Designing a minibinder against a restriction endonuclease subunit S domain: notes on one computed design series

The target is a restriction endonuclease subunit S from the Terrabacteria group, possibly one domain of the full protein. Subunit S is the part of type I restriction enzymes that recognises specific DNA sequences.

Target sequence: MAGEWKRYQVATLIESGALVVGDGYRAKNSELTSSGLPFARVSNINAGFFFKDADYFPEENLRLVGNKVSQPGDVVFTSKGTVGRFGFVSSDTPRFVYSPQLCFLALGGSSTD

The binder is a 66-residue minibinder with two helices joined by a long loop.

Starting binder sequence: MSFRENLRKRIEDLLRKGKKPEPPPFLDKNGNRKPSDEEILEMILYGYSEIARREGLDALRRLLRQ

Everything below, structures and binding effects alike, is computed; nothing was measured in a laboratory.

The target's site is largely greasy. One part is built from Trp5, Tyr8, Val10, Leu13, Leu19, Leu105 and Leu107, and a neighbouring part from Val75, Phe77, Phe86 and Phe88. Around these lie polar features: the acids Asp74 and Asp113, and exposed backbone near Asn67, Val69 and Gly108. In the starting model, binder helix 1 places Phe3 against Trp5, Tyr8, Leu13 and Leu107. Helix 2 lays Ile40, Leu41, Ile44 and Tyr48 across the greasy surface, while its Asp37 hydrogen-bonds to the backbone of Val10. Each variant below is compared with the incumbent, the best design so far.

1. After N6E + L64F, the binder was predicted to hold on to the target more tightly than the incumbent did. Asn6, on helix 1, had hydrogen-bonded to target Tyr8. Glu6 kept contact with Tyr8 and added Trp5, although it sat near the like-charged Glu4. In the C-terminal loop, Leu64 had touched Leu107; Phe64 also reached Gly108 and Gly109. The larger side chains probably cover more surface, but the two replacements were not separated. Both were carried forward.

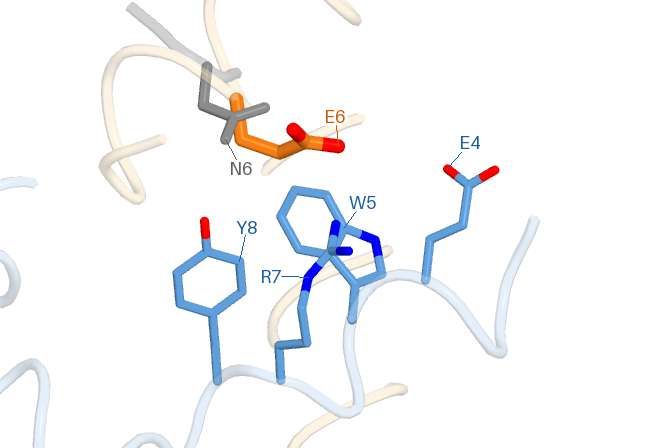
Close-up of N6E, with the old side chain in gray, the new one in orange and target residues Glu4, Trp5, Arg7 and Tyr8 in blue. In every panel, a dashed line is a polar contact in that particular model; the description keeps to bonds found in a majority of the models.

2. F3M + R33A appeared, by prediction, to impair binding to the target severely. Phe3 had rested on Trp5, Tyr8, Leu13 and Leu107. Met3 instead met Thr12, Leu13 and Ser16, and the whole binder shifted. Arg33, in the loop, had made only slight contact with Val83 and Gly84, and Ala33 did little more. Methionine is greasy but has no aromatic ring, which may be why it did not keep Phe3's place. The incumbent stayed.

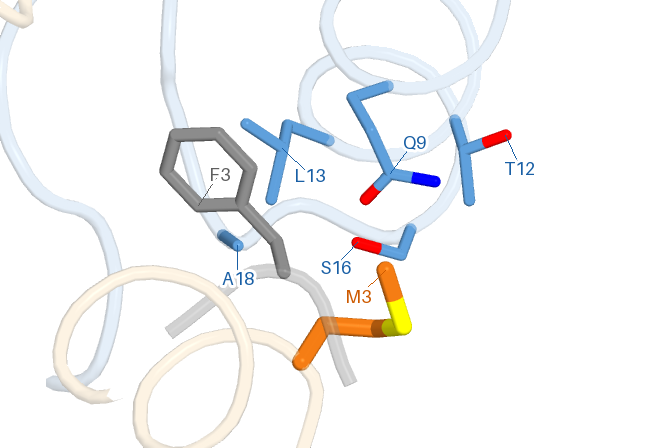
Close-up of F3M, with the old binder laid onto the new pose and target residues Gln9, Thr12, Leu13, Ser16 and Ala18 drawn.

3. The N30K + G31V variant was predicted to engage the target more strongly than the incumbent did. Both positions lie in the loop between the helices. Asn30 had only grazed Arg85, whereas Lys30 hydrogen-bonded to Asn46. Residue 31 exchanged a backbone-to-backbone hydrogen bond with Gly84 for one with Val83. Phe3, though unedited, gained contact with Ala18, Leu19 and Leu107. Lysine's longer, charged side chain plausibly helped it reach a polar partner, but the gain belongs to the pair. This variant became the incumbent.

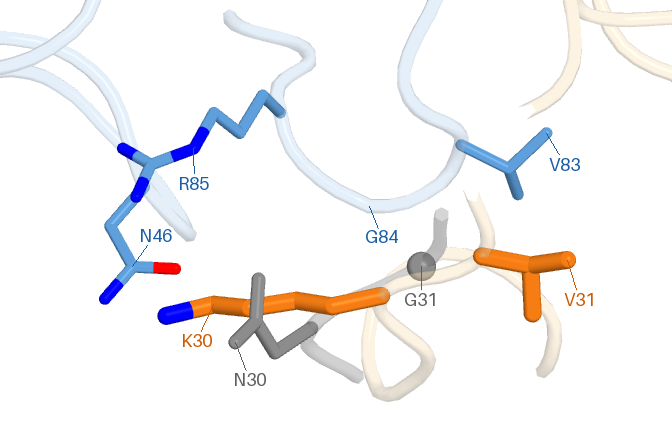
Close-up of N30K and G31V, with target residues Asn46, Val83, Gly84 and Arg85 drawn.

4. The E39K + R65K replacements were predicted to compromise affinity for the target. Arg65, near the C-terminus, had formed a salt bridge with Asp74, side-chain hydrogen bonds to the backbone of Asn67 and Val69, and contacts with Val20, Gln71, Phe104 and Ala106. Lys65 lost all of these and only brushed Ser110. On helix 2, Lys39 gained contact with Phe86. Lysine keeps the positive charge but offers fewer hydrogen-bonding groups than arginine, a likely part of the loss. The variant was set aside.

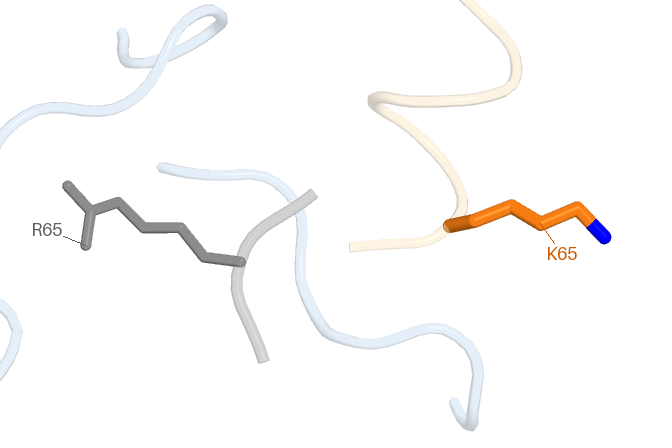
Close-up of R65K, with the old binder laid onto the new pose and no target residue close enough to be drawn.

5. Change: R4E + R10W + R33N + E38I. Predicted effect on the binder's hold on the target: far looser. Arg4 had paired with Asp113 and hydrogen-bonded to the backbone of Gly108; Arg10 had covered Trp5; Arg33 had shared backbone hydrogen bonds with Gly81 and Val83. Glu38 had no steady contact. The variant's modelled placement was too uncertain to read new contacts from. Glutamate at position 4 would put a negative charge near Asp113, a plausible contributor among four replacements. The incumbent remained in place.

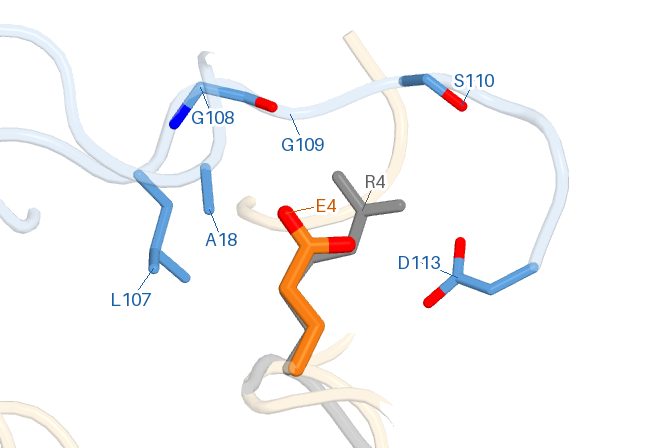
Close-up of R4E, with target residues Ala18, Leu107, Gly108, Gly109, Ser110 and Asp113 drawn.

6. After M43I + F64L, the binder was predicted to hold on to the target far more loosely than the incumbent did. Met43, on helix 2, had only grazed Val75, and Ile43 gained contact with Phe86. Phe64 had touched Leu107 and made a backbone hydrogen bond to Gln71; Leu64 kept only a slight touch on Leu107. Elsewhere, Lys30 lost its hydrogen bond to Asn46. These modest changes do not readily explain so large a drop, and neither replacement can be blamed alone. Neither was kept.

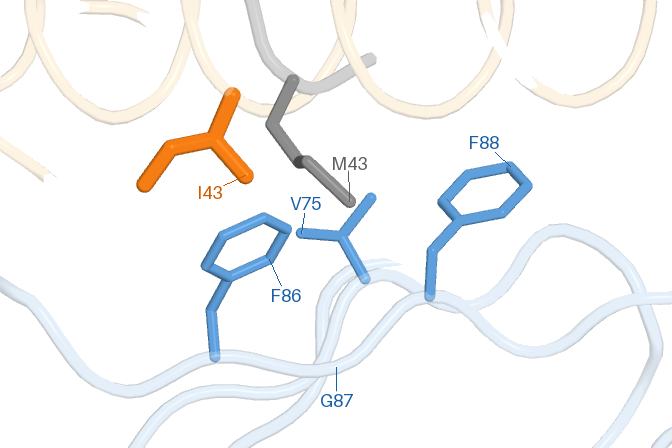
Close-up of M43I, with target residues Val75, Phe86, Gly87 and Phe88 drawn.

7. E38I + M43Y appeared, by prediction, to impair binding to the target badly. Both replacements gained contacts on helix 2: Ile38 with Trp5 and Lys6, Tyr43 with Val75 and Phe86. Meanwhile, Glu6 lost its hydrogen bond to Tyr8 and Lys30 lost the one to Asn46. Those polar losses may have contributed, but the contacts do not settle the matter. The incumbent was unchanged.

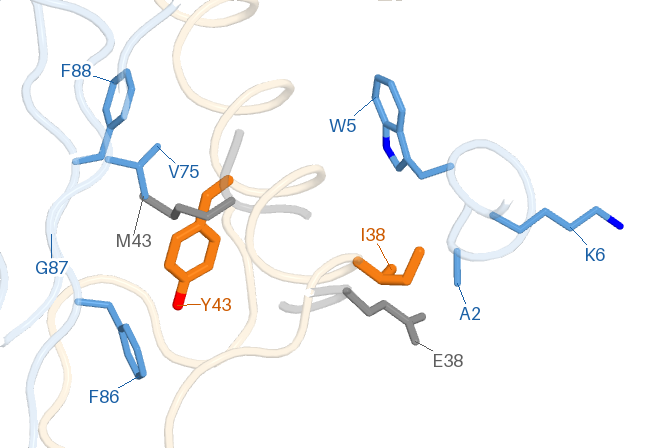
Close-up of M43Y and E38I, with target residues Ala2, Trp5, Lys6, Val75, Phe86, Gly87 and Phe88 drawn.

8. The R4H + I51Q variant was predicted to engage the target less strongly than the incumbent did. Arg4 gave up its salt bridge with Asp113 and its hydrogen bond to the backbone of Gly108; His4 bonded to the backbone of Ala18 instead. On helix 2, Gln51 kept Phe88 but lost Ser90. Histidine is shorter than arginine and usually carries less positive charge, so a weaker match to Asp113 is a reasonable inference. The variant was not carried forward.

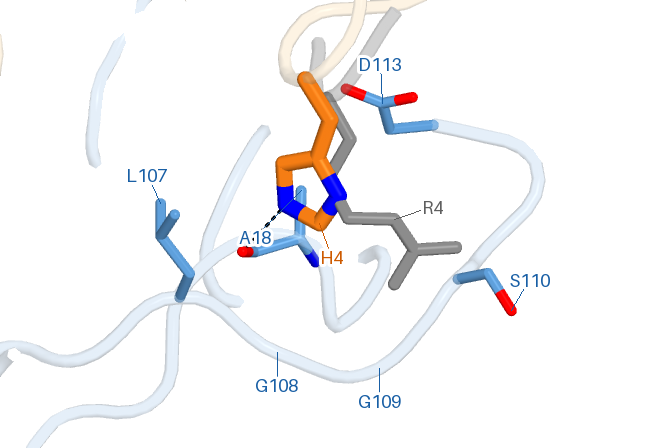
Close-up of R4H, with target residues Ala18, Leu107, Gly108, Gly109, Ser110 and Asp113 drawn.

9. The F26Y + I40Y + M43I + L45F replacements were predicted to boost affinity for the target. On helix 2, Tyr40 kept Val10 and Leu105 and added Phe77; Ile43 also met Phe77; and Phe45 covered Trp5, where Leu45 had no steady contact. In the loop, Tyr26 lost the contact Phe26 had made with Val83. Added aromatic surface against a greasy, aromatic-rich site is a plausible source of the gain, though the four were never separated. Here M43I belonged to a favoured group, so isoleucine is not ruled out at that position. All four were carried forward.

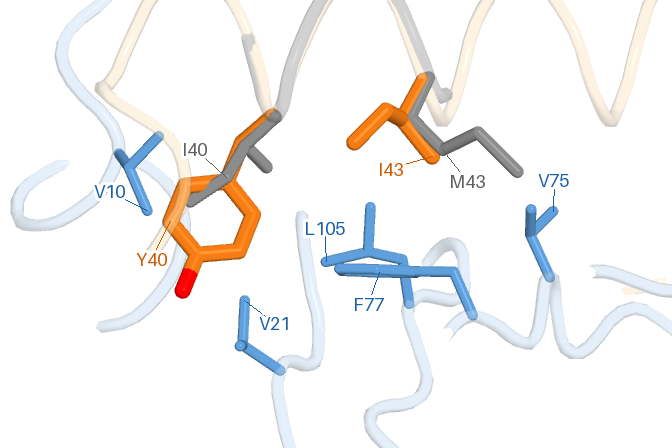
Close-up of I40Y and M43I, with the old binder laid onto the new pose and target residues Val10, Val21, Val75, Phe77 and Leu105 drawn.

10. Change: E6D + K29Q + P35A + L41V. Predicted effect on the binder's hold on the target: looser. Asp6 kept its bond to Tyr8 but lost Trp5. On helix 2, Leu41 had touched Trp5, Tyr8, Val10 and Leu13, while Val41 touched only Trp5. In the loop, Ala35 gained a backbone hydrogen bond with Gly81, and Gln29 merely grazed Gly84. The shorter side chains at 6 and 41 probably reached less of the target. The incumbent stood.

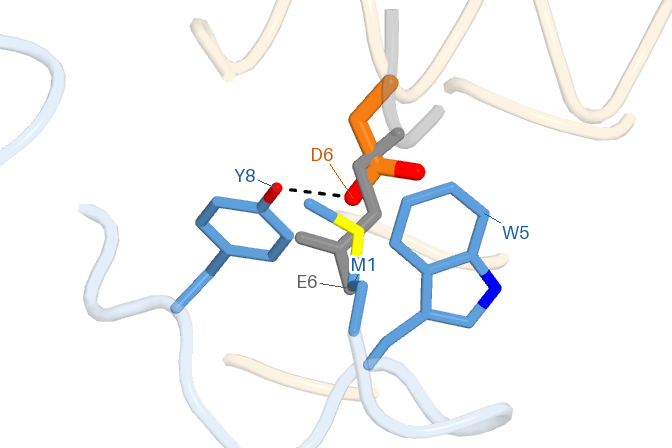
Close-up of E6D, with target residues Met1, Trp5 and Tyr8 drawn.

11. After F3P + Y26S + Y48W + E55A, the binder was predicted to hold on to the target far more loosely than the incumbent did. Phe3 had its greasy contacts plus a backbone hydrogen bond to Asp113. Tyr48 had hydrogen-bonded to the backbone of Gly73 and Leu107. Tyr26 had no steady contact, and Glu55 only grazed Ser90. No reliable placement emerged for the variant. Proline lacks phenylalanine's aromatic ring, one possible reason among several. The variant was dropped.

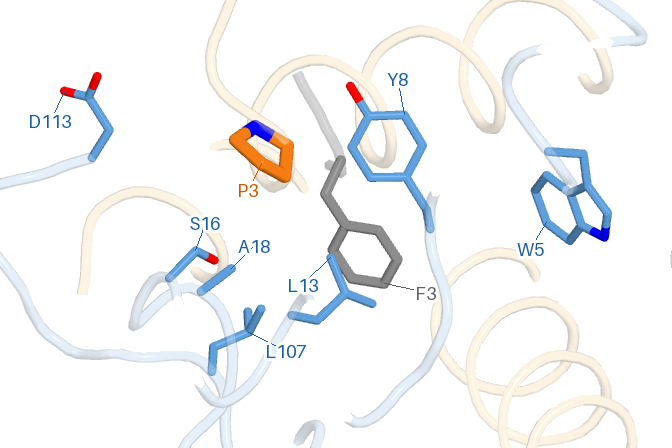
Close-up of F3P, with target residues Trp5, Tyr8, Leu13, Ser16, Ala18, Leu107 and Asp113 drawn.

12. I43G + R65E appeared, by prediction, to impair binding to the target severely. Gly43 lost Ile43's firm contact with Phe77. Glu65 kept none of Arg65's contacts, including the salt bridge with Asp74. A negative side chain cannot form that salt bridge with an acid, which probably contributed; glycine's lack of a side chain may have too. The incumbent was retained.

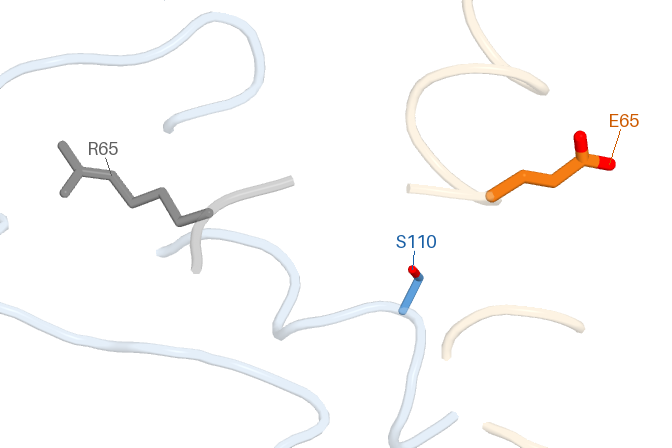
Close-up of R65E, with the old binder laid onto the new pose and target residue Ser110 drawn.

13. The F3T + L27Q variant was predicted to engage the target far less strongly than the incumbent did. Thr3 touched only Ala18, and the binder shifted. In the loop, Leu27 had rested on Phe86, which Gln27 only grazed. Both replacements put smaller or more polar groups where greasy ones had been, a likely weakness in this site. Neither was adopted.

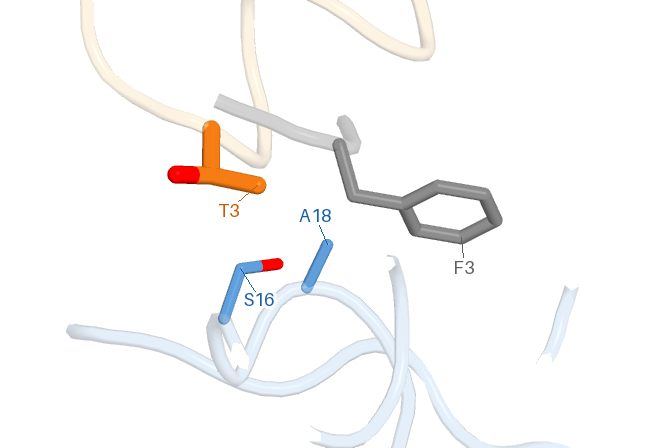
Close-up of F3T, with the old binder laid onto the new pose and target residues Ser16 and Ala18 drawn.

14. The S2G + L7E + Y48F + E55K replacements were predicted to compromise affinity for the target severely. Leu7 had covered Trp5 and Leu107, and Tyr48 had bonded to the backbone of Gly73 and Leu107. Ser2 and Glu55 had made only light contacts. The new placement was not modelled reliably. Glutamate brings charge to a greasy contact, and phenylalanine lacks tyrosine's hydroxyl; either could have hurt. The incumbent carried on.

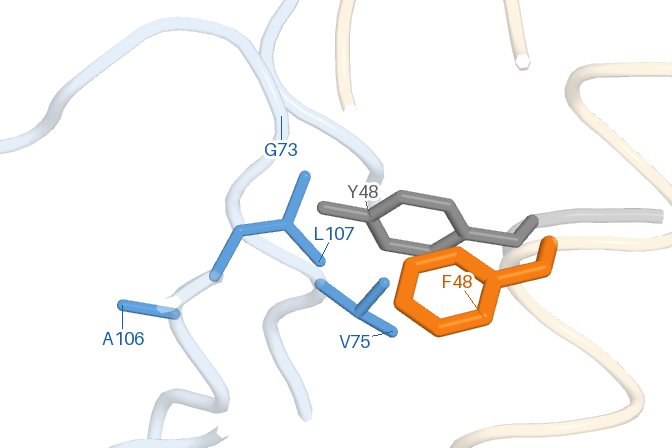
Close-up of Y48F, with target residues Gly73, Val75, Ala106 and Leu107 drawn.

15. Change: L27K + R65Y. Predicted effect on the binder's hold on the target: far looser. Lys27 lost Phe86 and only grazed Val83. Tyr65 had no steady contact, so the salt bridge with Asp74 and the surrounding hydrogen bonds disappeared. Tyrosine is aromatic but lacks arginine's positive charge, a probable part of the loss. The variant was rejected.

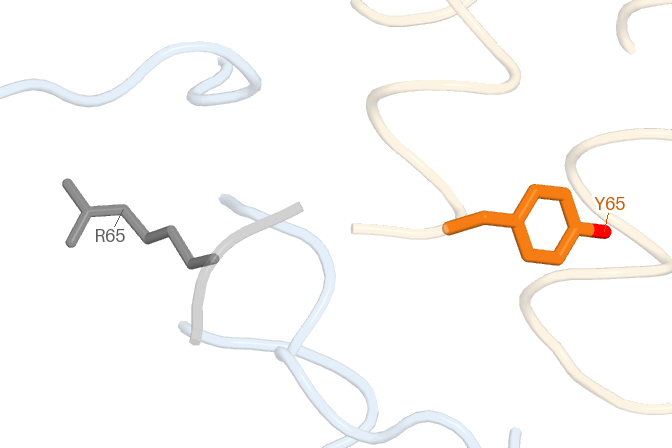
Close-up of R65Y, with the old binder laid onto the new pose and no target residue close enough to be drawn.

16. After K19M + L41Q, the binder was predicted to hold on to the target far more loosely than the incumbent did. Gln41 hydrogen-bonded to the backbone of Lys6 and Tyr8 but gave up Trp5, Val10 and Leu13. Residue 19, in the loop, had no steady contact before or after. Polar glutamine suits a greasy pocket poorly, so position 41 is the likelier source, though it was not tested alone. The incumbent held its place.

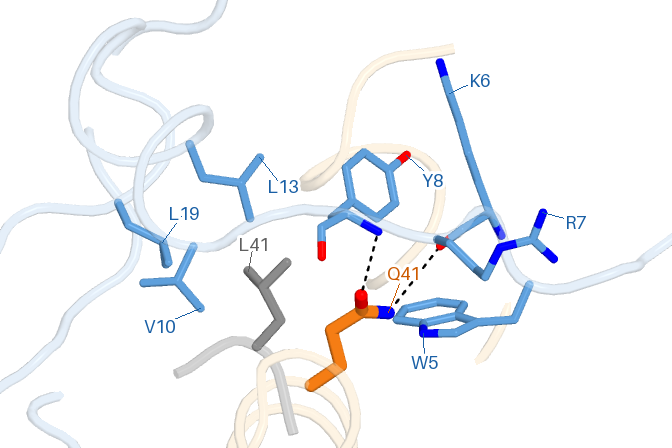
Close-up of L41Q, with target residues Trp5, Lys6, Arg7, Tyr8, Val10, Leu13 and Leu19 drawn.

17. V31G + F64L appeared, by prediction, to have almost no effect on binding to the target. Gly31, like Val31, made only slight contact. Leu64 exchanged Phe64's contact with Gly109 for a light touch on Leu107. Phe3 and Glu6 lost hydrogen bonds, while Tyr48 and Leu63 gained contact with Phe88; these changes may have offset one another. The incumbent was kept.

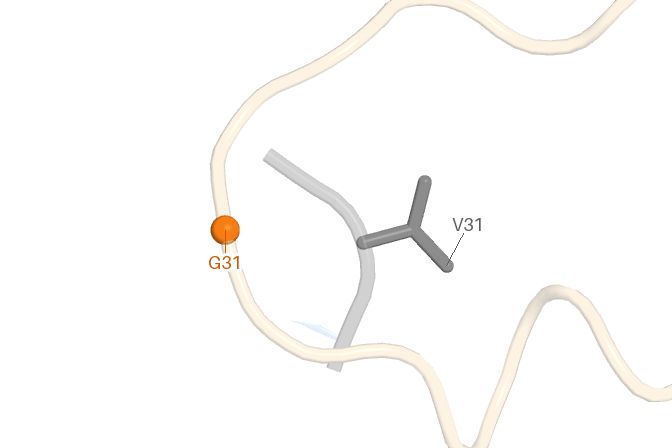
Close-up of V31G, with the old binder laid onto the new pose and no target residue close enough to be drawn.

The best design overall was therefore the one reached with F26Y + I40Y + M43I + L45F, built on the earlier N6E + L64F and N30K + G31V. It was predicted to bind far better than the starting design.

Final binder sequence: MSFREELRKRIEDLLRKGKKPEPPPYLDKKVNRKPSDEEYLEIIFYGYSEIARREGLDALRRLFRQ

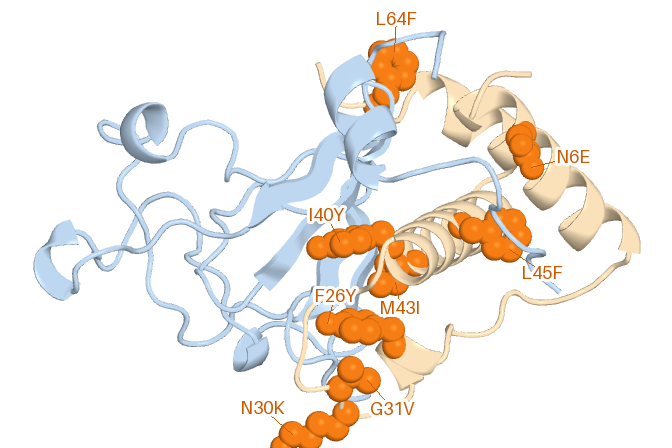
The whole final complex, with the target in pale blue, the binder in pale orange and the side chains that differ from the start shown as orange spheres.

What does this target want from a binder? The predictions favor a broad greasy face with a few well-placed polar anchors. At position 3 they favor phenylalanine against Trp5, Tyr8, Leu13 and Leu107; methionine, threonine and proline all appeared in much weaker variants. At position 41 they favor leucine, since variants with valine or glutamine lost both contacts and predicted strength. Tyrosine at 40 and phenylalanine at 45 look well suited to the greasy surface, but they were tested only together.

Arginine at position 65 is the clearest polar anchor, joining Asp74 and nearby backbone. Variants with lysine, glutamate or tyrosine there all fared worse, always alongside another replacement. Arginine also looks preferable at position 4, near Gly108 and Asp113. Tyrosine at 48 is worth keeping for its backbone hydrogen bonds, although its replacements came only in larger groups.

Other positions call for caution. Isoleucine at 43 appeared in both a weak and a strong variant, so its value seems to depend on its surroundings. Leucine at 64 was likewise linked to a large loss once and to almost no change later. At position 6, glutamate is favored over aspartate only tentatively. The predictions advise against polar replacements at greasy contacts such as 27 and 41, and against negative charge beside Asp74 or Asp113. They also show that gaining a contact does not by itself promise a better binder.